Student: The target is a bacterial transglycosylase SLT domain-containing protein.

Target sequence: MDNRSGLDQIYPEELIAIAERYFLTLSGPPKADSLGFDKGNDFDAYIRGWTRYWNEVLGEKDPLDPDLVKALIATESGFNPKARPPGKNPRRARGLMQITSKTREILKDESGELRDFLVNVDDNELDDPNLNIAAGIRWLFRKKEIARSKIGSATGWRDAVAEFKDYDDDPQNPQMHKFDEYYKRLKK

Starting minibinder: SNEEKIEKIAERLMKKLARIFELIDELENSGDDDEDSKEIIEDIEFLLQIVAMELKKLERRIQQ

Predicted structure:
């Protein structure tokens, strides 16, 4: 059904179709290392496909590494697609990349900070690994932009991860250390 | 404006089409290397998907 509310959006049916048609035949990273998690290799196709999609669509000259995304997911959710922080806050972070309702609203806001290449998913769709990873990687690219506005031309993807985790002012945070360990392991 | 957005989408679409044509040329010149040809075809197929999405966005704005 044609959705008439957003002109620059990618809708869930399109995100699903893209993954179903094209991701299973792609090769390359992330490395098939579970990082010690039961479901650690279950989402590699989505990580690979959405990283390639966003690198291409956004014209990124410093390509995002799918191994970096996998390390990030390990620290955000331990590869639990239904992960939630404790409590009953209906706006809390959800799923593999821990997307909040606030982030979800920003990702689909046609007059907001993203401007283009919007992702239209609902809170109840963030448990879906494909939709969560599509949204989360798009958000990580926005975090790279924010980090660049603070740091300048020396900005790397680790700075985007720190921004994503809200640790840009605390690079010694233990969660950054754990991310670094996972990423290093995937690059071996 | 809507016209500015249409122009941006058209520019992106032209860039992707140009890249696809470069890959077709590479495929023609790849000789008998089956692995290189498969990789080039994969890249073309992926770019065509992006073109299709850009065209859908363009269609939405023209029908507005």
């Amino acid at each position: 059904m044609d959705n008439r509310s957003g002109l620059d959006q990618i809708y869930p049916e399109e995100l699903i179709a893209i993954a179903e048609r094209y991701f299973l035949t792609l090769s390359g990273p992330p490395k098939a290392d579970s990082l010690g998690f039961d479901k650690g290799n279950d989402f590699d196709a989505y990580i690979r496909g959405w990283t390639r999609y966003w690198n291409e669509v956004l014209g990124e000259k410093d390509p995002l590494d799918p191994d970096l995304v996998k390390a990030l997911i390990a620290t955000e959710s331990g590869f639990n697609p239904k992960a939630r922080p404790p409590g009953k806050n209906p706006r809390r972070a959800r799923g593999l990349m821990q997307i909040t309702s606030k982030t979800r609203e920003i990702l689909k806001d046609e007059s907001g900070e993203l401007r283009d290449f919007l992702v239209n998913v609902d809170d109840n769709e963030l448990d879906d690994p494909n939709l969560n990873i599509a949204a989360g990687i798009r958000w990580l690219f926005r975090k790279k932009e924010i980090a660049r506005s603070k740091i300048g031309s020396a900005t790397g993807w680790r700075d985007a991860v720190a921004e994503f985790k809200d640790y840009d002012d605390d690079p010694q945070n233990p969660q950054m250390h754990k991310f670094d360990e996972y990423y290093k392991r995937l690059k071996k | 404006s809507n016209e500015e957005k249409i122009e941006k989408i058209a520019e992106r679409l032209m860039k992707k089409l140009a890249r696809i044509f470069e890959l077709i040329d590479e495929l023609e010149n790849s000789g008998d290397d089956d692995e290189d040809s498969k990789e080039i075809i994969e890249d073309i197929e992926f770019l065509l998907q992006i073109v299709a999405m850009e065209l859908k966005k363009l269609e939405r704005r023209i029908q507005q």

Tutor: All structures and binding changes here are computed predictions, not experimental observations.

Student: What does Glu54→Gln + Arg60→Met do to the binder?

Tutor: Computed binding goes down. Arg60 lies against the target's Leu7 and Tyr11, hydrogen-bonds to its Gln9 backbone and forms a salt bridge with its Glu14. Methionine cannot replace those polar bonds, but this design has no reliable pose, and either mutation could be responsible.

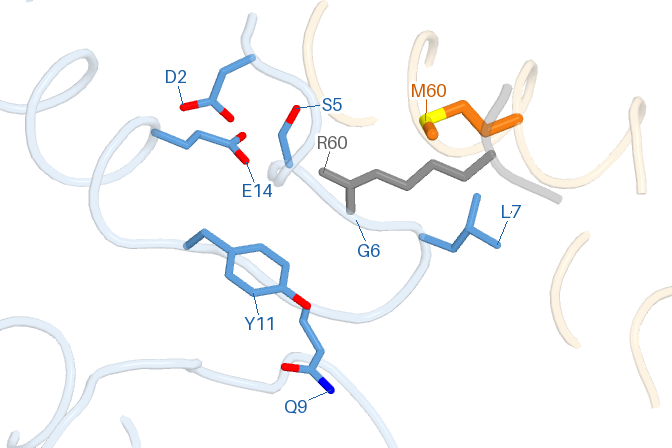
Arg60→Met near target Leu7, Gln9, Tyr11 and Glu14, with the old side chain gray, the new one orange and target residues blue. Each close-up shows one of several predicted models, with close polar atoms joined by dashes; the text follows the consensus of the predictions, so the two can differ.

Student: And Lys16→Arg + Glu54→Met?

Tutor: The pair is expected to hurt. Lys16 pairs with target Glu56 and bonds to its backbone. Arginine keeps the charge in a different shape, while methionine removes one. The binder's placement is too uncertain to show which matters.

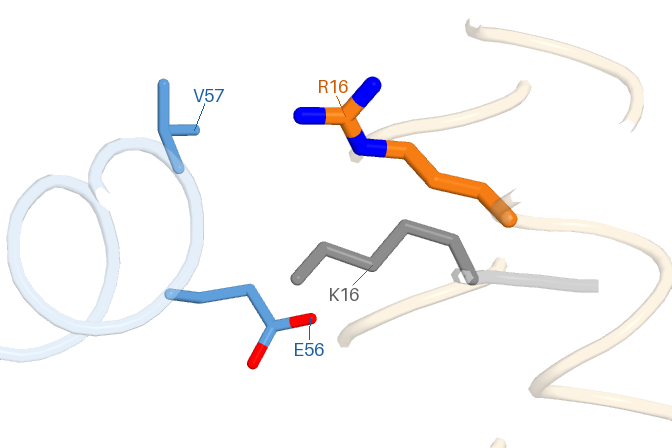
Lys16→Arg beside target Glu56 and Val57.

Student: What about Asp43→Pro + Lys56→Arg?

Tutor: Computed binding drops, with no trustworthy pose. Asp43 and Lys56 form salt bridges with target Arg52 and Glu14, respectively. Proline gives up the first and may distort the binder's second helix, though arginine could contribute too.

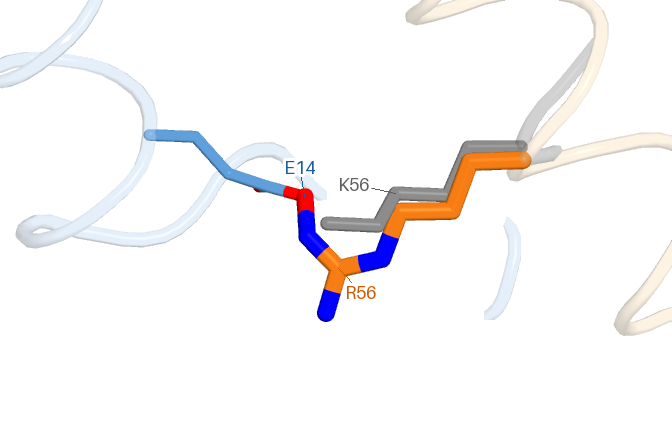
Lys56→Arg beside target Glu14.

Student: Glu54→Leu alone?

Tutor: It is expected to hurt. Glu54 only grazes target Phe117, and the leucine design cannot be placed confidently, so the contacts don't explain it. The result does suggest that losing Glu54 contributes in the earlier pairs.

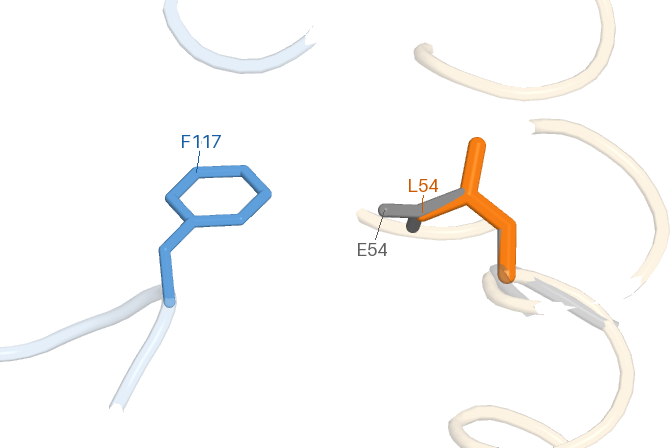
Glu54→Leu near target Phe117, laid onto the earlier design's pose.

Student: How does Glu42→Asp fare?

Tutor: Computed binding stays about level. Glu42 merely brushes target Thr25 and Arg52, and the shorter aspartate has no lasting contact, so there is probably little to lose.

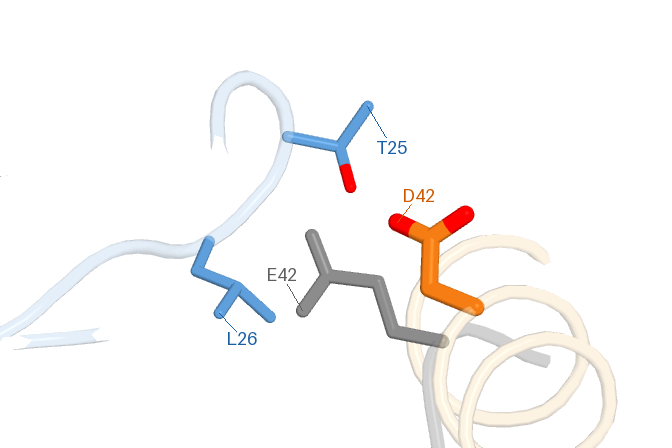
Glu42→Asp near target Thr25 and Leu26.

Student: And Glu42→Lys + Arg60→Tyr?

Tutor: Computed binding falls, leaving the start as the running best. Lysine reverses a charge, and tyrosine cannot reproduce arginine's salt bridge with target Glu14. Either might matter, but no dependable pose emerges.

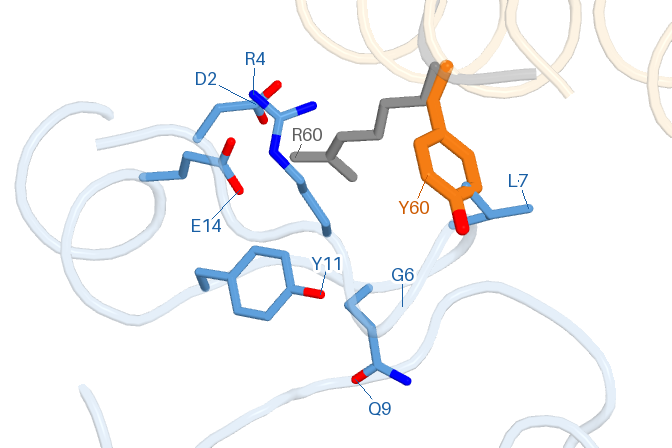
Arg60→Tyr near target Gln9, Tyr11 and Glu14, laid onto the earlier design's pose.

Student: What comes of Gln49→Val + Ala52→Asp?

Tutor: This is expected to help, and becomes the running best. Valine keeps glutamine's packing against target Ile18 and Tyr22 and adds Tyr53, so a compact nonpolar group may suit this patch. Binder position 52 has no steady contact before or after. Elsewhere, binder Met53 reaches target Ile18, while binder Lys56 loses its salt bridge. Neither mutation can be credited alone.

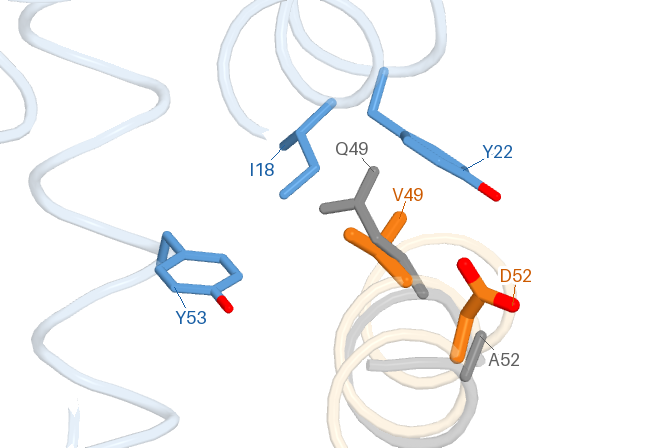
Gln49→Val + Ala52→Asp with target Ile18, Tyr22 and Tyr53.

Student: On that background, Lys16→Phe + Arg61→Lys?

Tutor: Computed binding goes up sharply, and both are carried forward. Phe16 gives up lysine's bonds to target Glu56 and only skims that residue and Val57. Lys61 still rests on target Leu7 but lacks arginine's salt bridge to Asp8. Meanwhile, the binder's Asn2, Lys5 and Ile6 gather against target Leu7, so the gain may come from a reseating of the first helix.

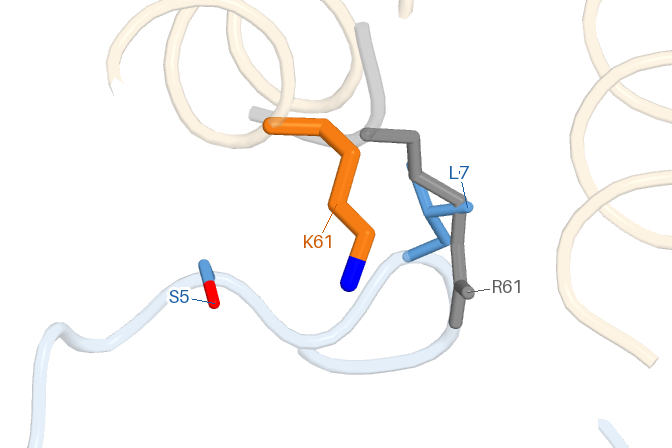
Arg61→Lys near target Ser5 and Leu7, with the old binder laid onto the new pose.

Student: What does Glu42→Asp do in this setting?

Tutor: It makes little difference to computed binding and is not kept. Glu42 now touches target Leu26 and bonds to the Ser27 backbone. Aspartate loses both contacts, which suggests they contribute little.

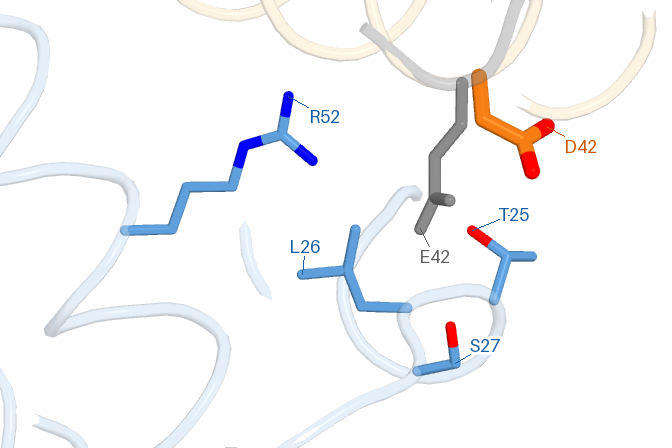
Glu42→Asp near target Leu26, Ser27 and Arg52.

Student: And Arg12→Met + Arg60→His?

Tutor: That is expected to hurt badly. Met12 retains packing on target Phe117 and adds Val57, but loses the salt bridge to Asp116. Arg60 had bonded to the target backbone at Arg4, Gly6 and Gln9 and paired with Glu14, whereas histidine manages only a hydrogen bond to Glu14. Arginine's reach and charge probably matter at one or both sites.

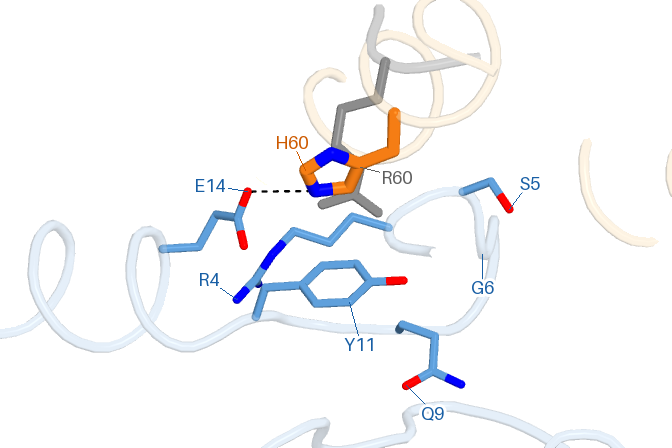
Arg60→His among target Arg4, Gly6, Gln9, Tyr11 and Glu14.

Student: How about Ile6→Val + Phe46→Leu?

Tutor: Computed binding goes down steeply. Val6 loses isoleucine's contact with target Leu7. Leu46 still meets target Arg52 and Tyr53 but no longer Leu26. Both replacements remain hydrophobic, so size and shape seem to count, though their effects cannot be separated.

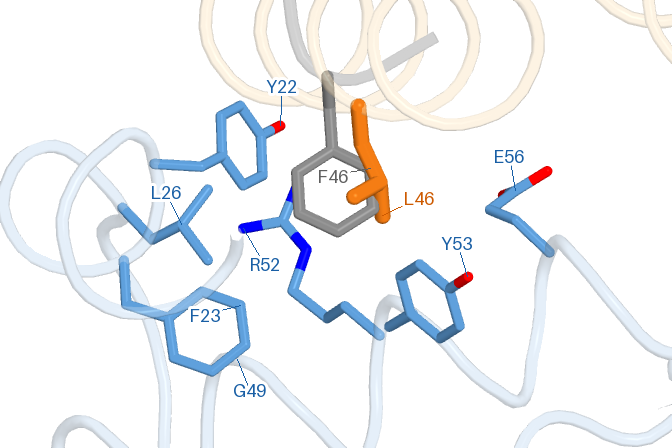
Phe46→Leu among target Leu26, Arg52 and Tyr53.

Student: What happens with Lys57→Asp + Lys61→Ala?

Tutor: There is a large fall in computed binding. Both lysines had leaned on target Leu7. Ala61 makes no steady contact, and Asp57, despite bonding to the target backbone, sits close to the target's Asp8. Repulsion between those acids and the lost packing are plausible causes.

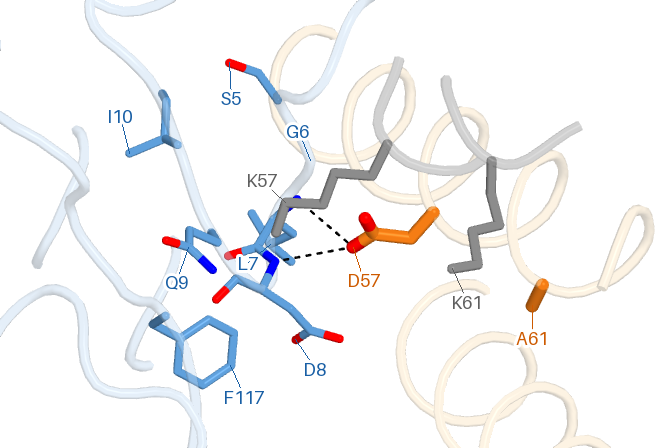
Lys57→Asp + Lys61→Ala beside target Gly6, Leu7 and Asp8.

Student: And Val49→Ala?

Tutor: Computed binding rises, making this the running best. Alanine keeps valine's contact with target Tyr22 but lets go of Ile18. Binder Phe46 gains packing against target Phe23 and Gly49, and binder Glu42 adds a hydrogen bond to target Ser27. The smaller side chain may let its neighbours on the helix settle closer.

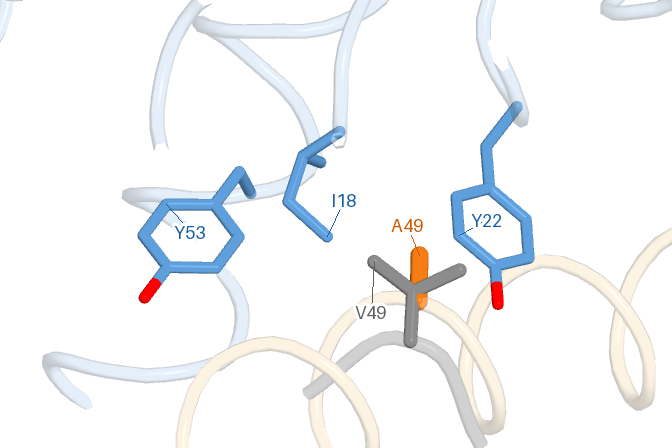
Val49→Ala with target Ile18, Tyr22 and Tyr53.

Student: What about Arg12→His by itself?

Tutor: It is expected to hurt. Histidine stays against target Phe117 but loses the salt bridge to Asp116, suggesting that a long, positive side chain is useful here. Binder Glu42 also loses its contacts, so the effect may not be purely local.

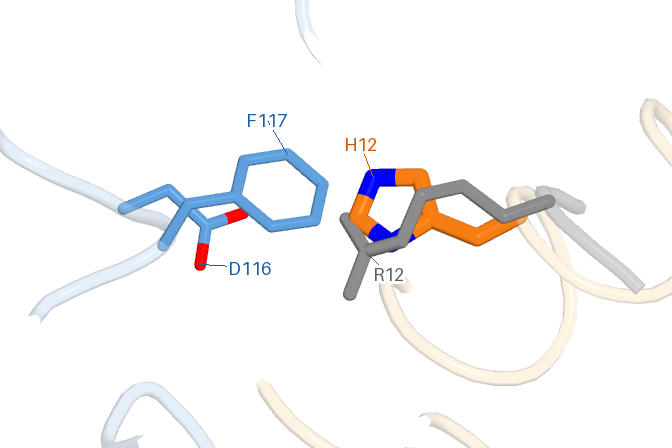
Arg12→His beside target Asp116 and Phe117.

Student: Asn2→Val + Asp36→Glu?

Tutor: Computed binding is essentially unchanged, and the running best stands. Either residue at binder position 2 only grazes target Leu7, and neither acid at 36 holds a target contact.

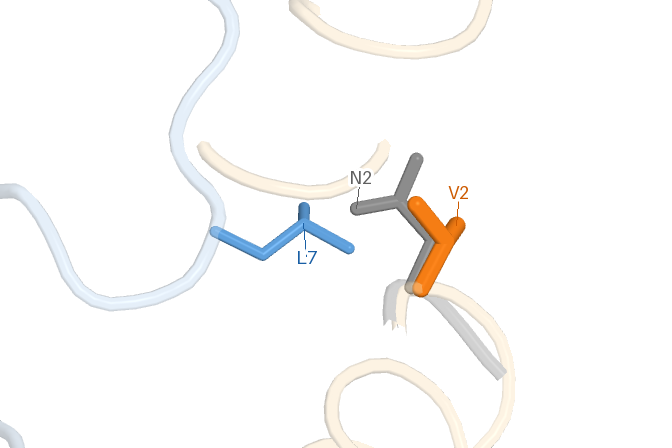
Asn2→Val near target Leu7.

Student: How does Glu42→Asp + Met53→Ile do?

Tutor: Computed binding declines. Met53 nestles among target Ile10, Glu14, Ile18, Trp50 and Tyr53, and isoleucine misses Glu14 and Trp50. Asp42 loses target Leu26 and Ser27, but that mutation makes little difference in earlier designs, so position 53 is the likelier cause.

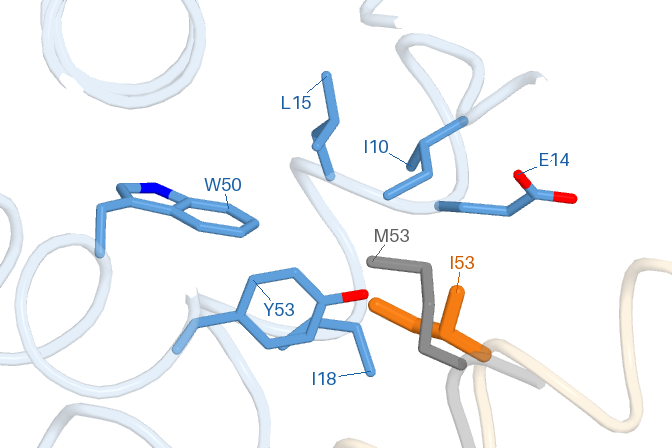
Met53→Ile among target Ile10, Glu14, Ile18, Trp50 and Tyr53.

Student: And Gly31→Pro + Met53→Ile?

Tutor: This pair is also expected to hurt. Position 31, in the binder's loop, has no steady target contact either way, while Ile53 again falls short of target Glu14 and Trp50. That points to methionine's long, unbranched chain, although proline could affect the loop.

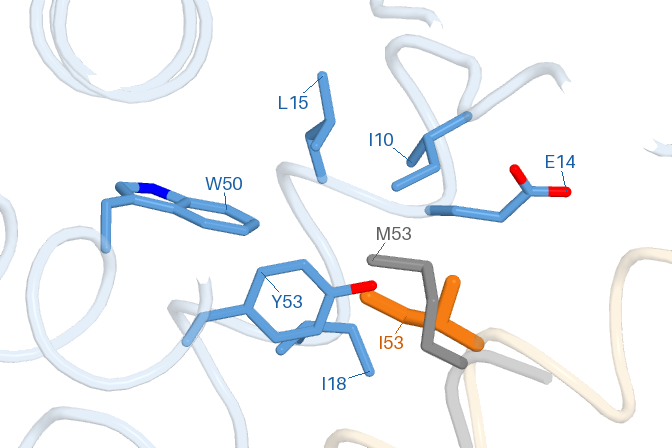
Met53→Ile with target Ile10, Glu14, Ile18, Trp50 and Tyr53.

Student: What of Lys5→Arg + Met53→Val?

Tutor: Computed binding goes down a long way. Valine misses the same target residues as isoleucine. Arg5 keeps the salt bridge to target Asp8 but loses the one to Glu110. An emptier pocket and the lost charge pair may both contribute.

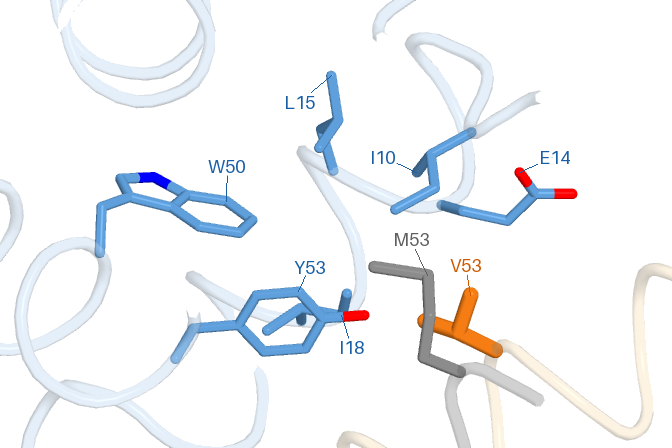
Met53→Val among target Ile10, Glu14, Ile18, Trp50 and Tyr53.

Student: Which design is best overall?

Tutor: The one carrying Lys16→Phe + Gln49→Ala + Ala52→Asp + Arg61→Lys. It is predicted to bind far better than the start, with a confidently modelled interface.

Its sequence: SNEEKIEKIAERLMKFLARIFELIDELENSGDDDEDSKEIIEDIEFLLAIVDMELKKLERKIQQ

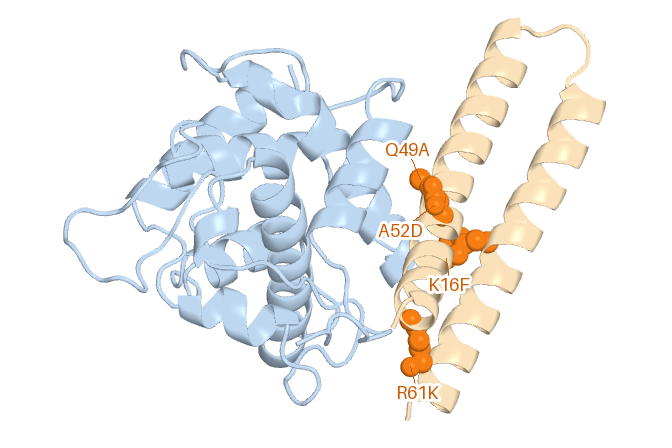
The final complex, with the target pale blue, the binder pale orange and side chains that differ from the start as orange spheres.

Student: So what does this target want from a binder?

Tutor: The predictions favor a nonpolar face on the second helix: aromatic Phe46 against target Phe23, Leu26 and Tyr53, small Ala49 against Tyr22, Ile50 against Tyr53 and Val57, and long Met53 reaching Trp50. On the first helix, Ile6 and Ile9 cover target Leu7.

Around that core they favor complementary charges: binder Arg60 with target Glu14 and the nearby loop backbone, Arg12 with target Asp116, and Lys5 with target Asp8 and Glu110. Binder Asp43 and Asp52 pair with target Arg52 and Arg21, though their separate worth is unknown.

They argue against histidine at binder position 12 and leucine at 54. Less certainly, since these mutations come in pairs, they also disfavor replacing Arg60, shrinking Phe46, putting isoleucine or valine at 53, and placing an acid at 57 beside target Asp8.